# Redesigning a minibinder against a Streptomyces DUF6197 protein

This site asks a binder to solve two chemical problems at once. Exposed aromatic rings and a proline offer surfaces to cover, but among them lie charged side chains and bare backbone groups, which need polar partners if they are to give up their water. The target is a DUF6197 family protein from the Streptomyces griseus group, and the binder is a helical miniprotein of 94 residues.

Target sequence: MDPVTELLGKAIEVLERDGWHQGAYCSKGAGRFGADFYAYGPDDGGSVCALGALNRANSGNAWAVHRDPDVSLVRTQAHQRLSDEIGGGVPDWNDNPSRTYEDVILTFKKAMAAGG

Starting binder: MKEEVKKFIYEFFKEDIGELAEVVVFVFDLIGDEKDWKEVLRISKIKSEKEREKAMVKYMKKTFAPKVKKAYKKYPKNLEINQVYWLVKKPFLK

This is the structural model for those sequences.
């Protein structure tokens, strides 16, 4: 299984475990945007948006990218696959009032299959 | 001037969002014009930490976040713009 497909799968597990969020990377904020946060290492939970799920699965923190560029590249490639499946930007797609949790999971699964 | 401004932006955001602060710097460099560079440089030189923070938050709300939104609408698949747009959407846009 390629690393990008593996990360997308782990992000689904994060969404299933922690819940899906609209409006921000995480339902718990980051510093001046709402809560404590580390540049590297686990955050203290909260539900996540699609990109927050990728971040948490990749770096352990919904608000952070991994310091190792080889690791963070996998997250960037996973983001690209989601954007390709959506045919547009992930933020407004995730935050669309009509978007459902099931839509998000299906899109991640399609992105996993695209790398196949 | 550019390196001083980039360092200020990075240090301003690092404690909040960690290494995602580098993406903020990248997008600022990508979409910022001469007025943006001059304004952030001016803000970076404010001696009072409290007033400097207040000025930067005001700049983010009135200028930077709206510019990021415009860039996002024009390039909705740009990954760096995606990341910064979502970062600024809740705290700095309506």
């Amino acid at each position: 299984m390629d690393p990008v497909t593996e990360l997308l799968g782990k992000a689904i597990e994060v969404l299933e475990r922690d819940g899906w969020h609209q409006g921000a990377y995480c339902s718990k904020g980051a510093g001046r945007f709402g809560a404590d946060f580390y540049a590297y290492g686990p955050d203290d939970g909260g539900s996540v948006c699609a990109l927050g799920a990728l971040n948490r699965a990749n770096s352990g923190n919904a608000w952070a990218v991994h310091r190792d560029p080889d690791v963070s590249l996998v997250r960037t490639q996973a983001h690209q696959r989601l954007s390709d499946e959506i045919g547009g930007g992930v933020p407004d797609w995730n935050d669309n009032p009509s978007r459902t949790y099931e839509d998000v999971i299906l899109t991640f699964k399609k992105a996993m299959a695209a790398g196949g | 001037m550019k390196e001083e401004v980039k360092k200020f932006i990075y240090e301003f955001f690092k404690e909040d969002i960690g290494e995602l602060a580098e993406v903020v710097v990248f997008v600022f460099d990508l979409i910022g014009d001469e007025k943006d560079w001059k304004e952030v440089l001016r803000i970076s030189k404010i001696k009072s930490e409290k007033e400097r923070e207040k000025a930067m938050v005001k700049y983010m709300k009135k200028t930077f976040a709206p510019k990021v939104k415009k860039a996002y609408k024009k390039y909705p698949k740009n990954l760096e713009i995606n990341q910064v747009y979502w970062l600024v959407k809740k705290p700095f846009l309506k």

All structures and binding outcomes here are computed, not measured. Each variant is made from the running best, initially the starting binder, and compared with it.

## L20I/Y72Q

For L20I/Y72Q, the predicted verdict is a large loss. Binder Leu20 rests on target Tyr25, while binder Tyr72 covers target Gly89, Pro91 and Asp92 and hydrogen-bonds to the Asp92 backbone. Isoleucine shifts the branch point and glutamine removes the ring. Either could spoil the fit, but the variant has no reliable pose to examine.

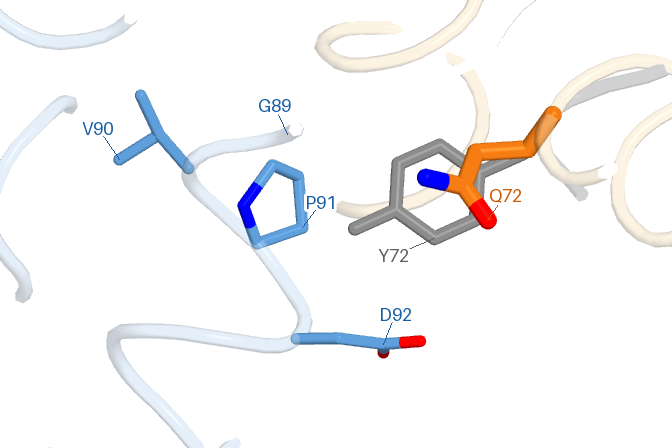
Y72Q, overlaid on the earlier pose, with the old side chain gray, the new one orange and target Gly89, Val90, Pro91 and Asp92 blue. Only one of the repeated predictions is pictured each time, with dashes for its possible hydrogen bonds; a bond that most other predictions lack is treated as absent in the text.

## Y72F/W86K

The Y72F/W86K variant's engagement with the target likely fades sharply. Binder Tyr72 loses its hydroxyl, and a flexible cation replaces binder Trp86, which touches target Tyr25, Cys49, Leu51 and Pro91 and hydrogen-bonds to Asp95. Charge may suit that largely nonpolar patch poorly, though the pose is uncertain and the two effects cannot be separated.

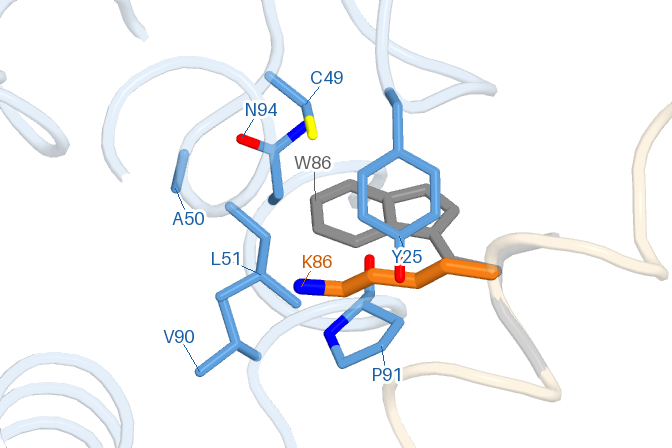
W86K, overlaid on the earlier pose, near target Tyr25, Cys49, Leu51 and Pro91.

## E53Q/L79Y

Following E53Q/L79Y, the complex shows impaired predicted binding. Glutamine cannot reproduce the salt bridge from binder Glu53 to target Arg32, and tyrosine adds bulk where binder Leu79 meets target His79 and Gln80. Lost attraction and crowding are both plausible, with no dependable structure to decide between them.

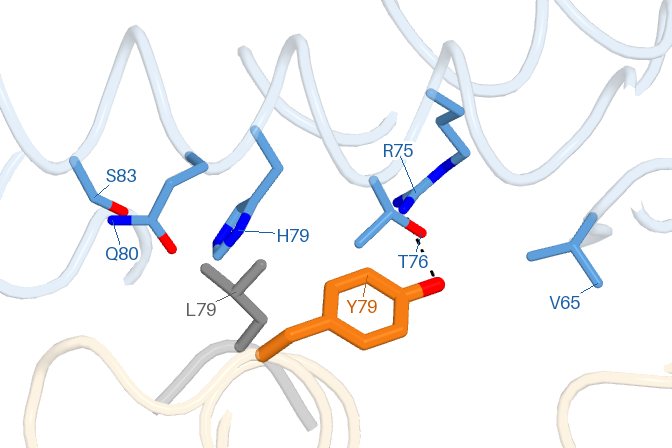
L79Y near target Arg75, Thr76, His79 and Gln80.

## D16T/K77T

D16T/K77T is scored as a predicted loss. Binder Asp16 pairs with the charge of target Arg32 and hydrogen-bonds to its backbone, while binder Lys77 pairs with target Asp84. Neutral threonines can form neither salt bridge, which may explain the decline, although the variant's placement is unresolved.

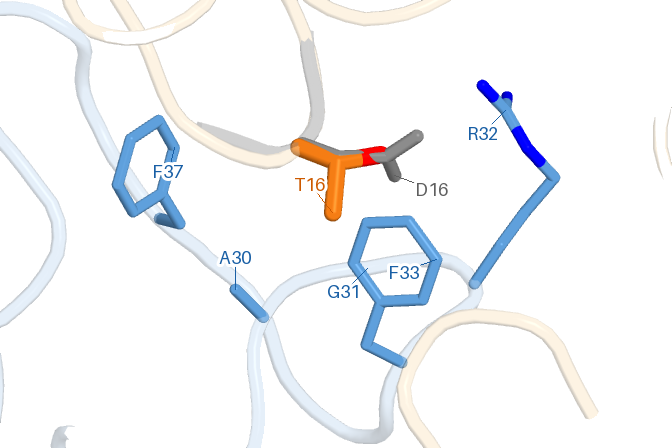
D16T, overlaid on the earlier pose, near target Gly31, Arg32 and Phe33.

## N82T

With N82T, engagement with the target likely weakens. Binder Asn82 hydrogen-bonds to target His79 and the Val90 backbone while touching Pro91. No trustworthy pose emerges, but this mutation stands alone, suggesting that the shorter, branched threonine cannot span the partners that the amide links.

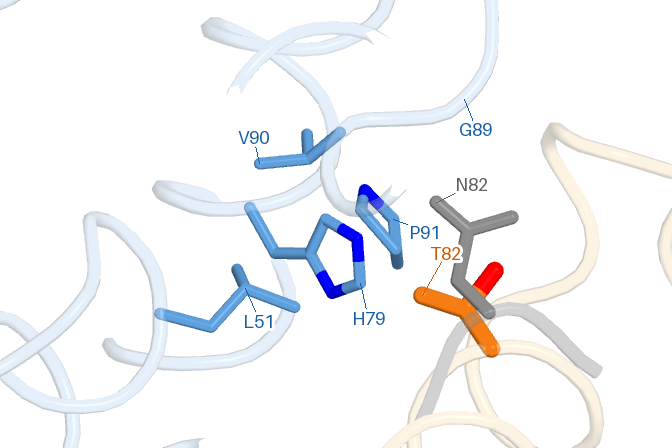
N82T near target His79, Val90 and Pro91.

## K14H/I17R

After K14H/I17R, modelled binding is severely impaired. Binder Lys14 has no persistent target contact, whereas binder Ile17 lies against target Phe37. Placing a charge in that hydrophobic contact is the likelier cause, but the model cannot place the variant securely, and His14 may contribute.

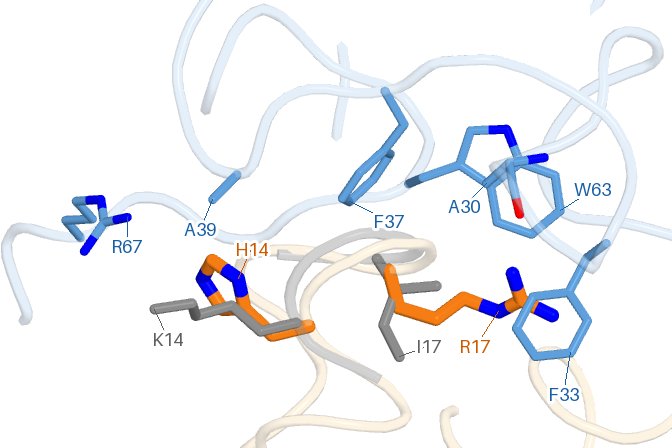
K14H/I17R, overlaid on the earlier pose, near target Phe33, Phe37 and Trp63.

## K73D/L79D

The predicted verdict on K73D/L79D is a gain. Binder Leu79 only touches target His79 and Gln80, whereas Asp79 forms a salt bridge with target Arg75 and hydrogen-bonds to Thr76 and His79. Binder Asp73 gives up the lysine's salt bridge to target Asp92 and makes no lasting contact.

Elsewhere, binder Gln83 loses its hydrogen bond to target Arg75, binder Tyr72 gains one to the target Gly89 backbone, and binder Phe13 and Leu20 reach target Phe37 and Trp63, respectively. A carboxylate plausibly suits this polar patch better than leucine, though neither mutation is tested alone. Both enter the running best.

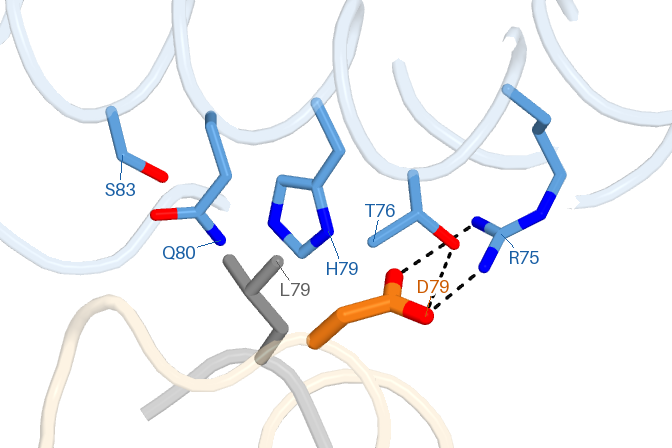
L79D near target Arg75, Thr76 and His79.

## F12N/D79K

The F12N/D79K variant's engagement likely falls steeply. Lysine puts a positive charge where binder Asp79 pairs with target Arg75, inviting repulsion. Binder Phe12 also loses the ring that touches target Phe33, although its backbone could still bond to target Arg32. Without a settled pose, both explanations remain tentative.

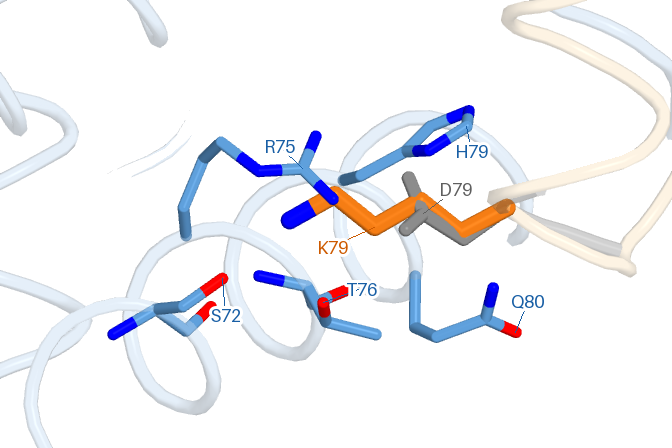
D79K, overlaid on the earlier pose, near target Arg75, Thr76 and His79.

## E53D/D79E

Following E53D/D79E, the complex is predicted to bind less well. The shorter binder Asp53 loses the salt bridge to target Arg32 and touches Phe33 instead. The longer binder Glu79 still pairs with target Arg75 but drops the hydrogen bonds to Thr76 and His79. Binder Tyr72 also loses its bond to the target Gly89 backbone. Both charges are preserved, so reach appears to matter at one or both positions.

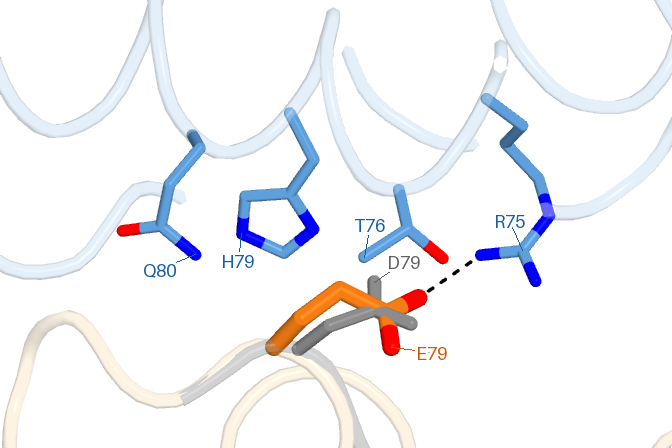
D79E near target Arg75, Thr76, His79 and Gln80.

## Y72D/L87E

Y72D/L87E registers as a large predicted loss. Acids replace binder Tyr72, which covers target Pro91 beside Asp92, and binder Leu87, which touches target Tyr25. Lost nonpolar surface and repulsion from target Asp92 are reasonable suspects, but no convincing complex is produced.

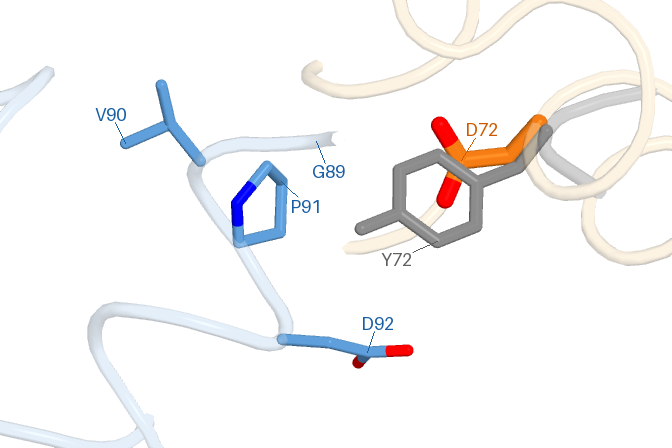
Y72D, overlaid on the earlier pose, near target Gly89, Pro91 and Asp92.

## N82H/Y85L

With N82H/Y85L, engagement likely drops sharply. Histidine puts a ring where binder Asn82 links target His79 and the Val90 backbone. Leucine cannot make the hydrogen bond from binder Tyr85 to target Asp92. Either mutation could disrupt this polar network, though the resulting geometry is uncertain.

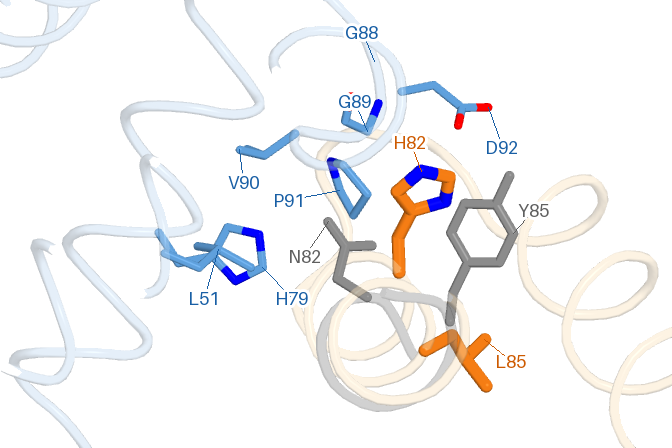
N82H/Y85L, overlaid on the earlier pose, near target His79, Val90, Pro91 and Asp92.

## K90N

After K90N, modelled binding is essentially unchanged. This binder loop position trades a contact with target Asp36 for a hydrogen bond to the target Gly23 backbone. Meanwhile, binder Phe12 and Asp16 lose their backbone-mediated bonds with target Arg32, and binder Phe13 leaves target Phe37. The changes may roughly cancel, and the running best keeps Lys90.

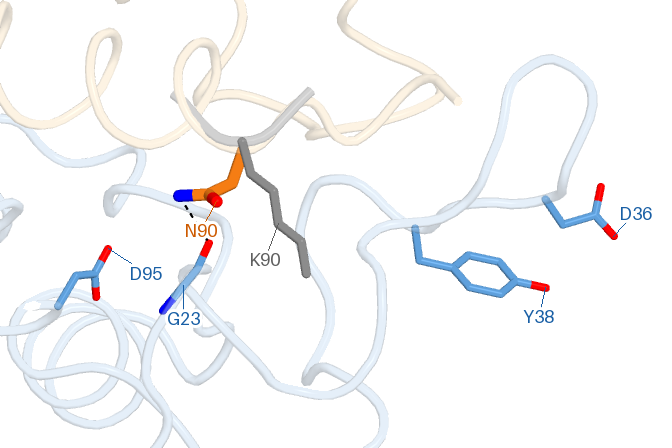
K90N near target Gly23 and Asp36.

## W86S/K90N

For W86S/K90N, the predicted verdict is a gain. Binder Ser86 touches only target Tyr25, giving up the tryptophan's broad footprint and its hydrogen bond to target Asp95. Binder Asn90 again bonds to the target Gly23 backbone. Binder Gln83 adds contact and hydrogen bonding with target Tyr25, and binder Val23 reaches target Val65.

Since K90N alone is neutral, the gain points to W86S, by itself or in cooperation with Asn90. The lost contacts do not explain it, but a small side chain may let the neighbouring residues settle better. Both mutations are carried forward.

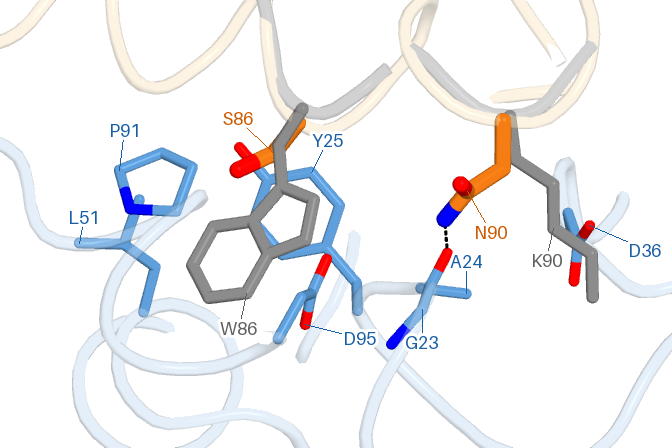
W86S/K90N near target Gly23, Tyr25, Leu51, Pro91 and Asp95.

## E15D/L20H

The E15D/L20H variant's engagement likely fades markedly. Binder Glu15 has no stable contact at this stage, while binder Leu20 sits against target Tyr25 and Trp63. A polar imidazole may fit those rings poorly, and aspartate can also destabilize a helix. The pose is too uncertain to distinguish these possibilities.

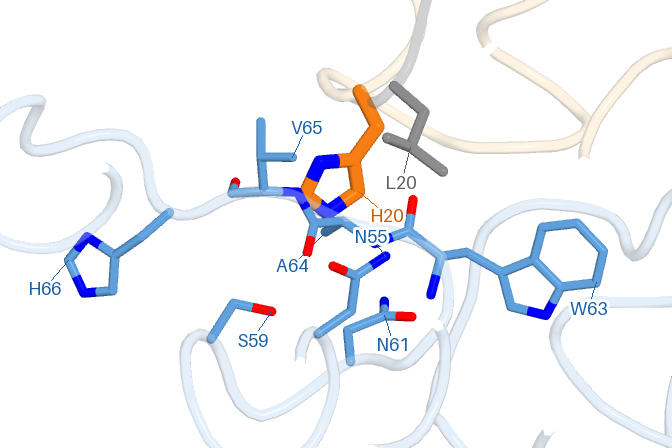
L20H, overlaid on the earlier pose, near target Trp63, Ala64 and Val65.

## I17F

Following I17F, the complex shows improved predicted binding. In the running best, binder Ile17 touches target Trp63, whereas Phe17 meets target Phe33. Binder Glu19 exchanges its salt bridge to target Arg67 for contacts with Ala39 and Tyr40, and binder Pro76 reaches target Gly88. Binder Phe12 and Val23 lose touch with target Phe33 and Val65, respectively.

This single mutation owns the gain, probably through a better fit of its ring in the aromatic patch and the accompanying shifts. The variant becomes the running best.

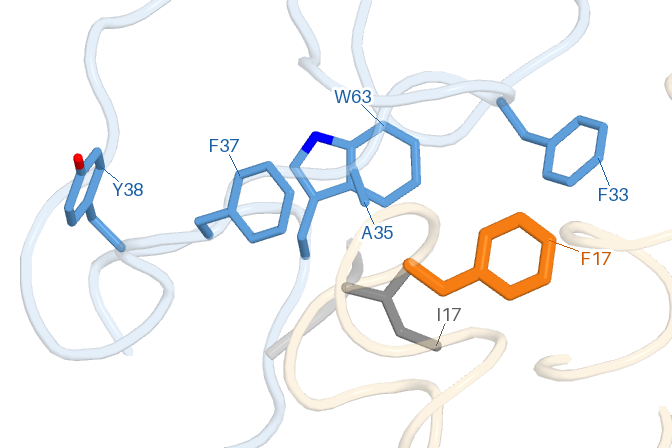
I17F near target Phe33, Phe37 and Trp63.

## Y85F

Y85F is scored as a large predicted loss. Binder Tyr85 lies against target Pro91 and hydrogen-bonds to Asp92, and phenylalanine removes only its hydroxyl. Although the variant has no reliable pose, so small a change strongly suggests that this hydrogen bond is important.

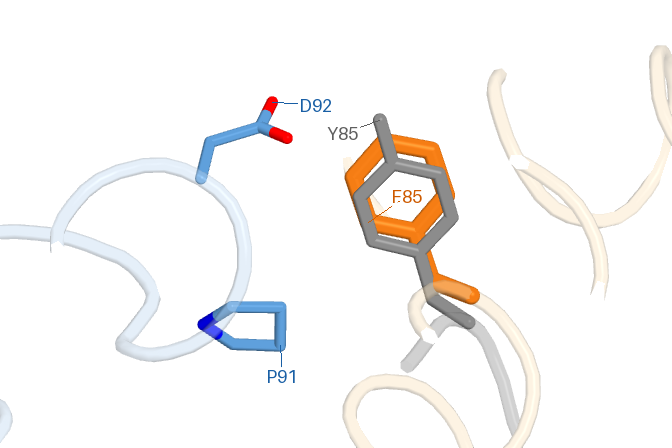
Y85F, overlaid on the earlier pose, beside target Pro91 and Asp92.

## E19I/Y85G

With E19I/Y85G, engagement likely weakens greatly. Isoleucine replaces binder Glu19 beside target Ala39, Tyr40 and Ala64, while glycine removes both the ring and hydroxyl of binder Tyr85. Given Y85F, the latter could suffice, so this poorly defined complex says little about position 19.

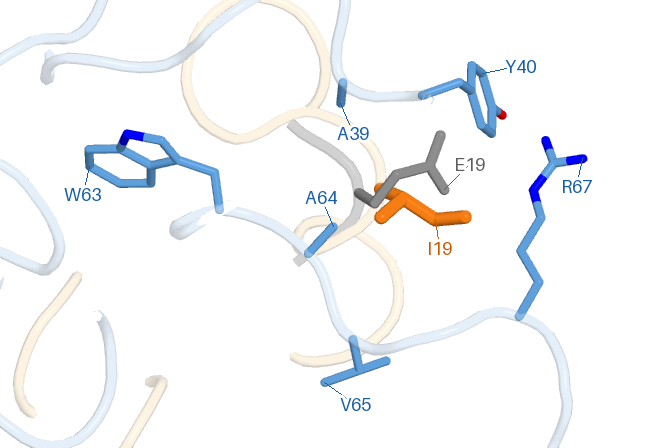
E19I, overlaid on the earlier pose, near target Ala39, Tyr40 and Ala64.

## Q83N/S86H

After Q83N/S86H, modelled binding is much poorer. Binder Asn83 keeps the backbone hydrogen bond to target Tyr25 and adds side-chain bonding to it. Binder His86 extends the serine's contacts with target Tyr25 and Pro91 to Ala24 and Cys49. Binder Val57 and Lys89 also gain contacts, while binder Asp79 loses its hydrogen bond to target Thr76.

These changes do not readily explain so large a decline. Renewed bulk at position 86 would fit the W86S result, but Asn83 cannot be excluded.

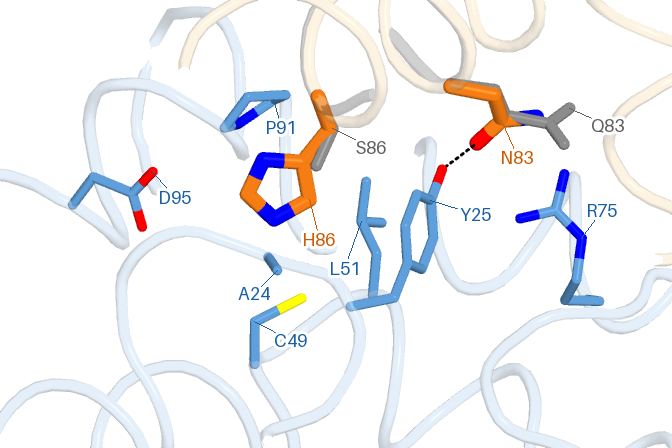
Q83N/S86H near target Ala24, Tyr25, Cys49 and Pro91.

## N82Q/Q83R

The predicted verdict on N82Q/Q83R is a large loss. Glutamine lengthens binder Asn82, potentially misaligning its amide with target His79 and Val90. Binder Gln83 bonds to target Tyr25 through its backbone, which arginine retains, but the new cation may approach target Arg75. No credible pose confirms either idea.

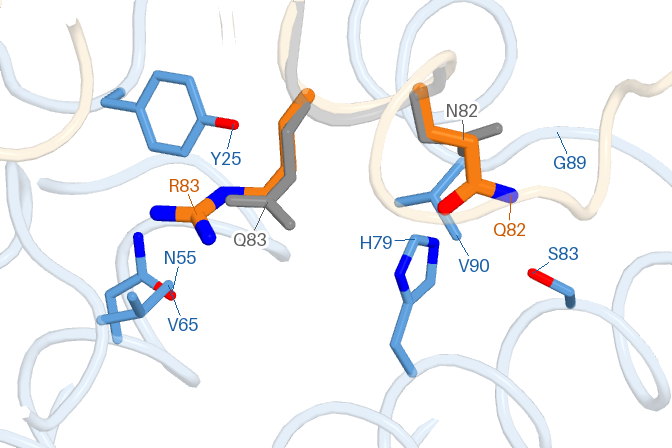
N82Q/Q83R, overlaid on the earlier pose, near target Tyr25, His79 and Val90.

## The resulting design

The best design overall carries I17F/K73D/L79D/W86S/K90N. It is predicted to bind far better than the starting binder, with a confidently modelled interface.

Final binder: MKEEVKKFIYEFFKEDFGELAEVVVFVFDLIGDEKDWKEVLRISKIKSEKEREKAMVKYMKKTFAPKVKKAYDKYPKNDEINQVYSLVKNPFLK

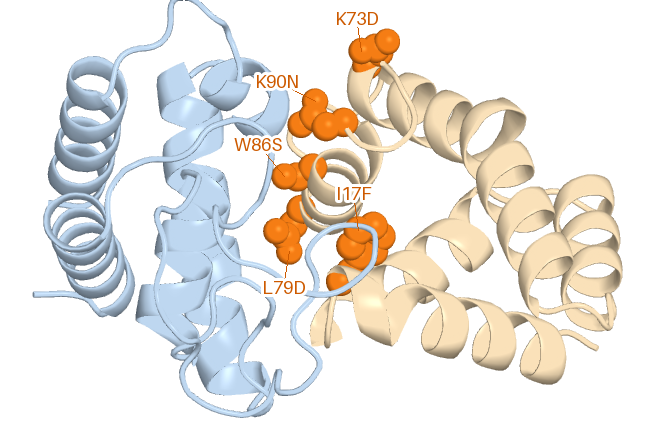
The whole final complex, with the target pale blue, the binder pale orange and side chains that differ from the start as orange spheres.

## What this target wants from a binder

The predictions favor precisely sized polar groups around target Arg75, His79 and Asp92. Single mutations support Asn82, which links target His79 to the Val90 backbone, and Tyr85, whose hydroxyl meets target Asp92. Paired mutations support Asp79 facing target Arg75 and Tyr72 over target Pro91.

Across the target's aromatic patch of Tyr25, Phe33 and Trp63, they favor hydrophobic side chains: phenylalanine at binder position 17 and, less directly, leucine at 20 and 87. Position 86 does best with a small serine, alongside Asn90. The best design also retains salt bridges from binder Asp16 and Glu53 to target Arg32, from binder Lys77 to target Asp84, and from binder Lys89 to target Asp92 and Asp95, though none is tested in isolation.

The predictions argue against removing the Tyr85 hydroxyl or reshaping Asn82. More tentatively, they disfavor charge in the hydrophobic contacts, a cation facing target Arg75, altered lengths for the acids at binder positions 53 and 79, and bulk at 86, where a broader footprint does not bring better predicted binding.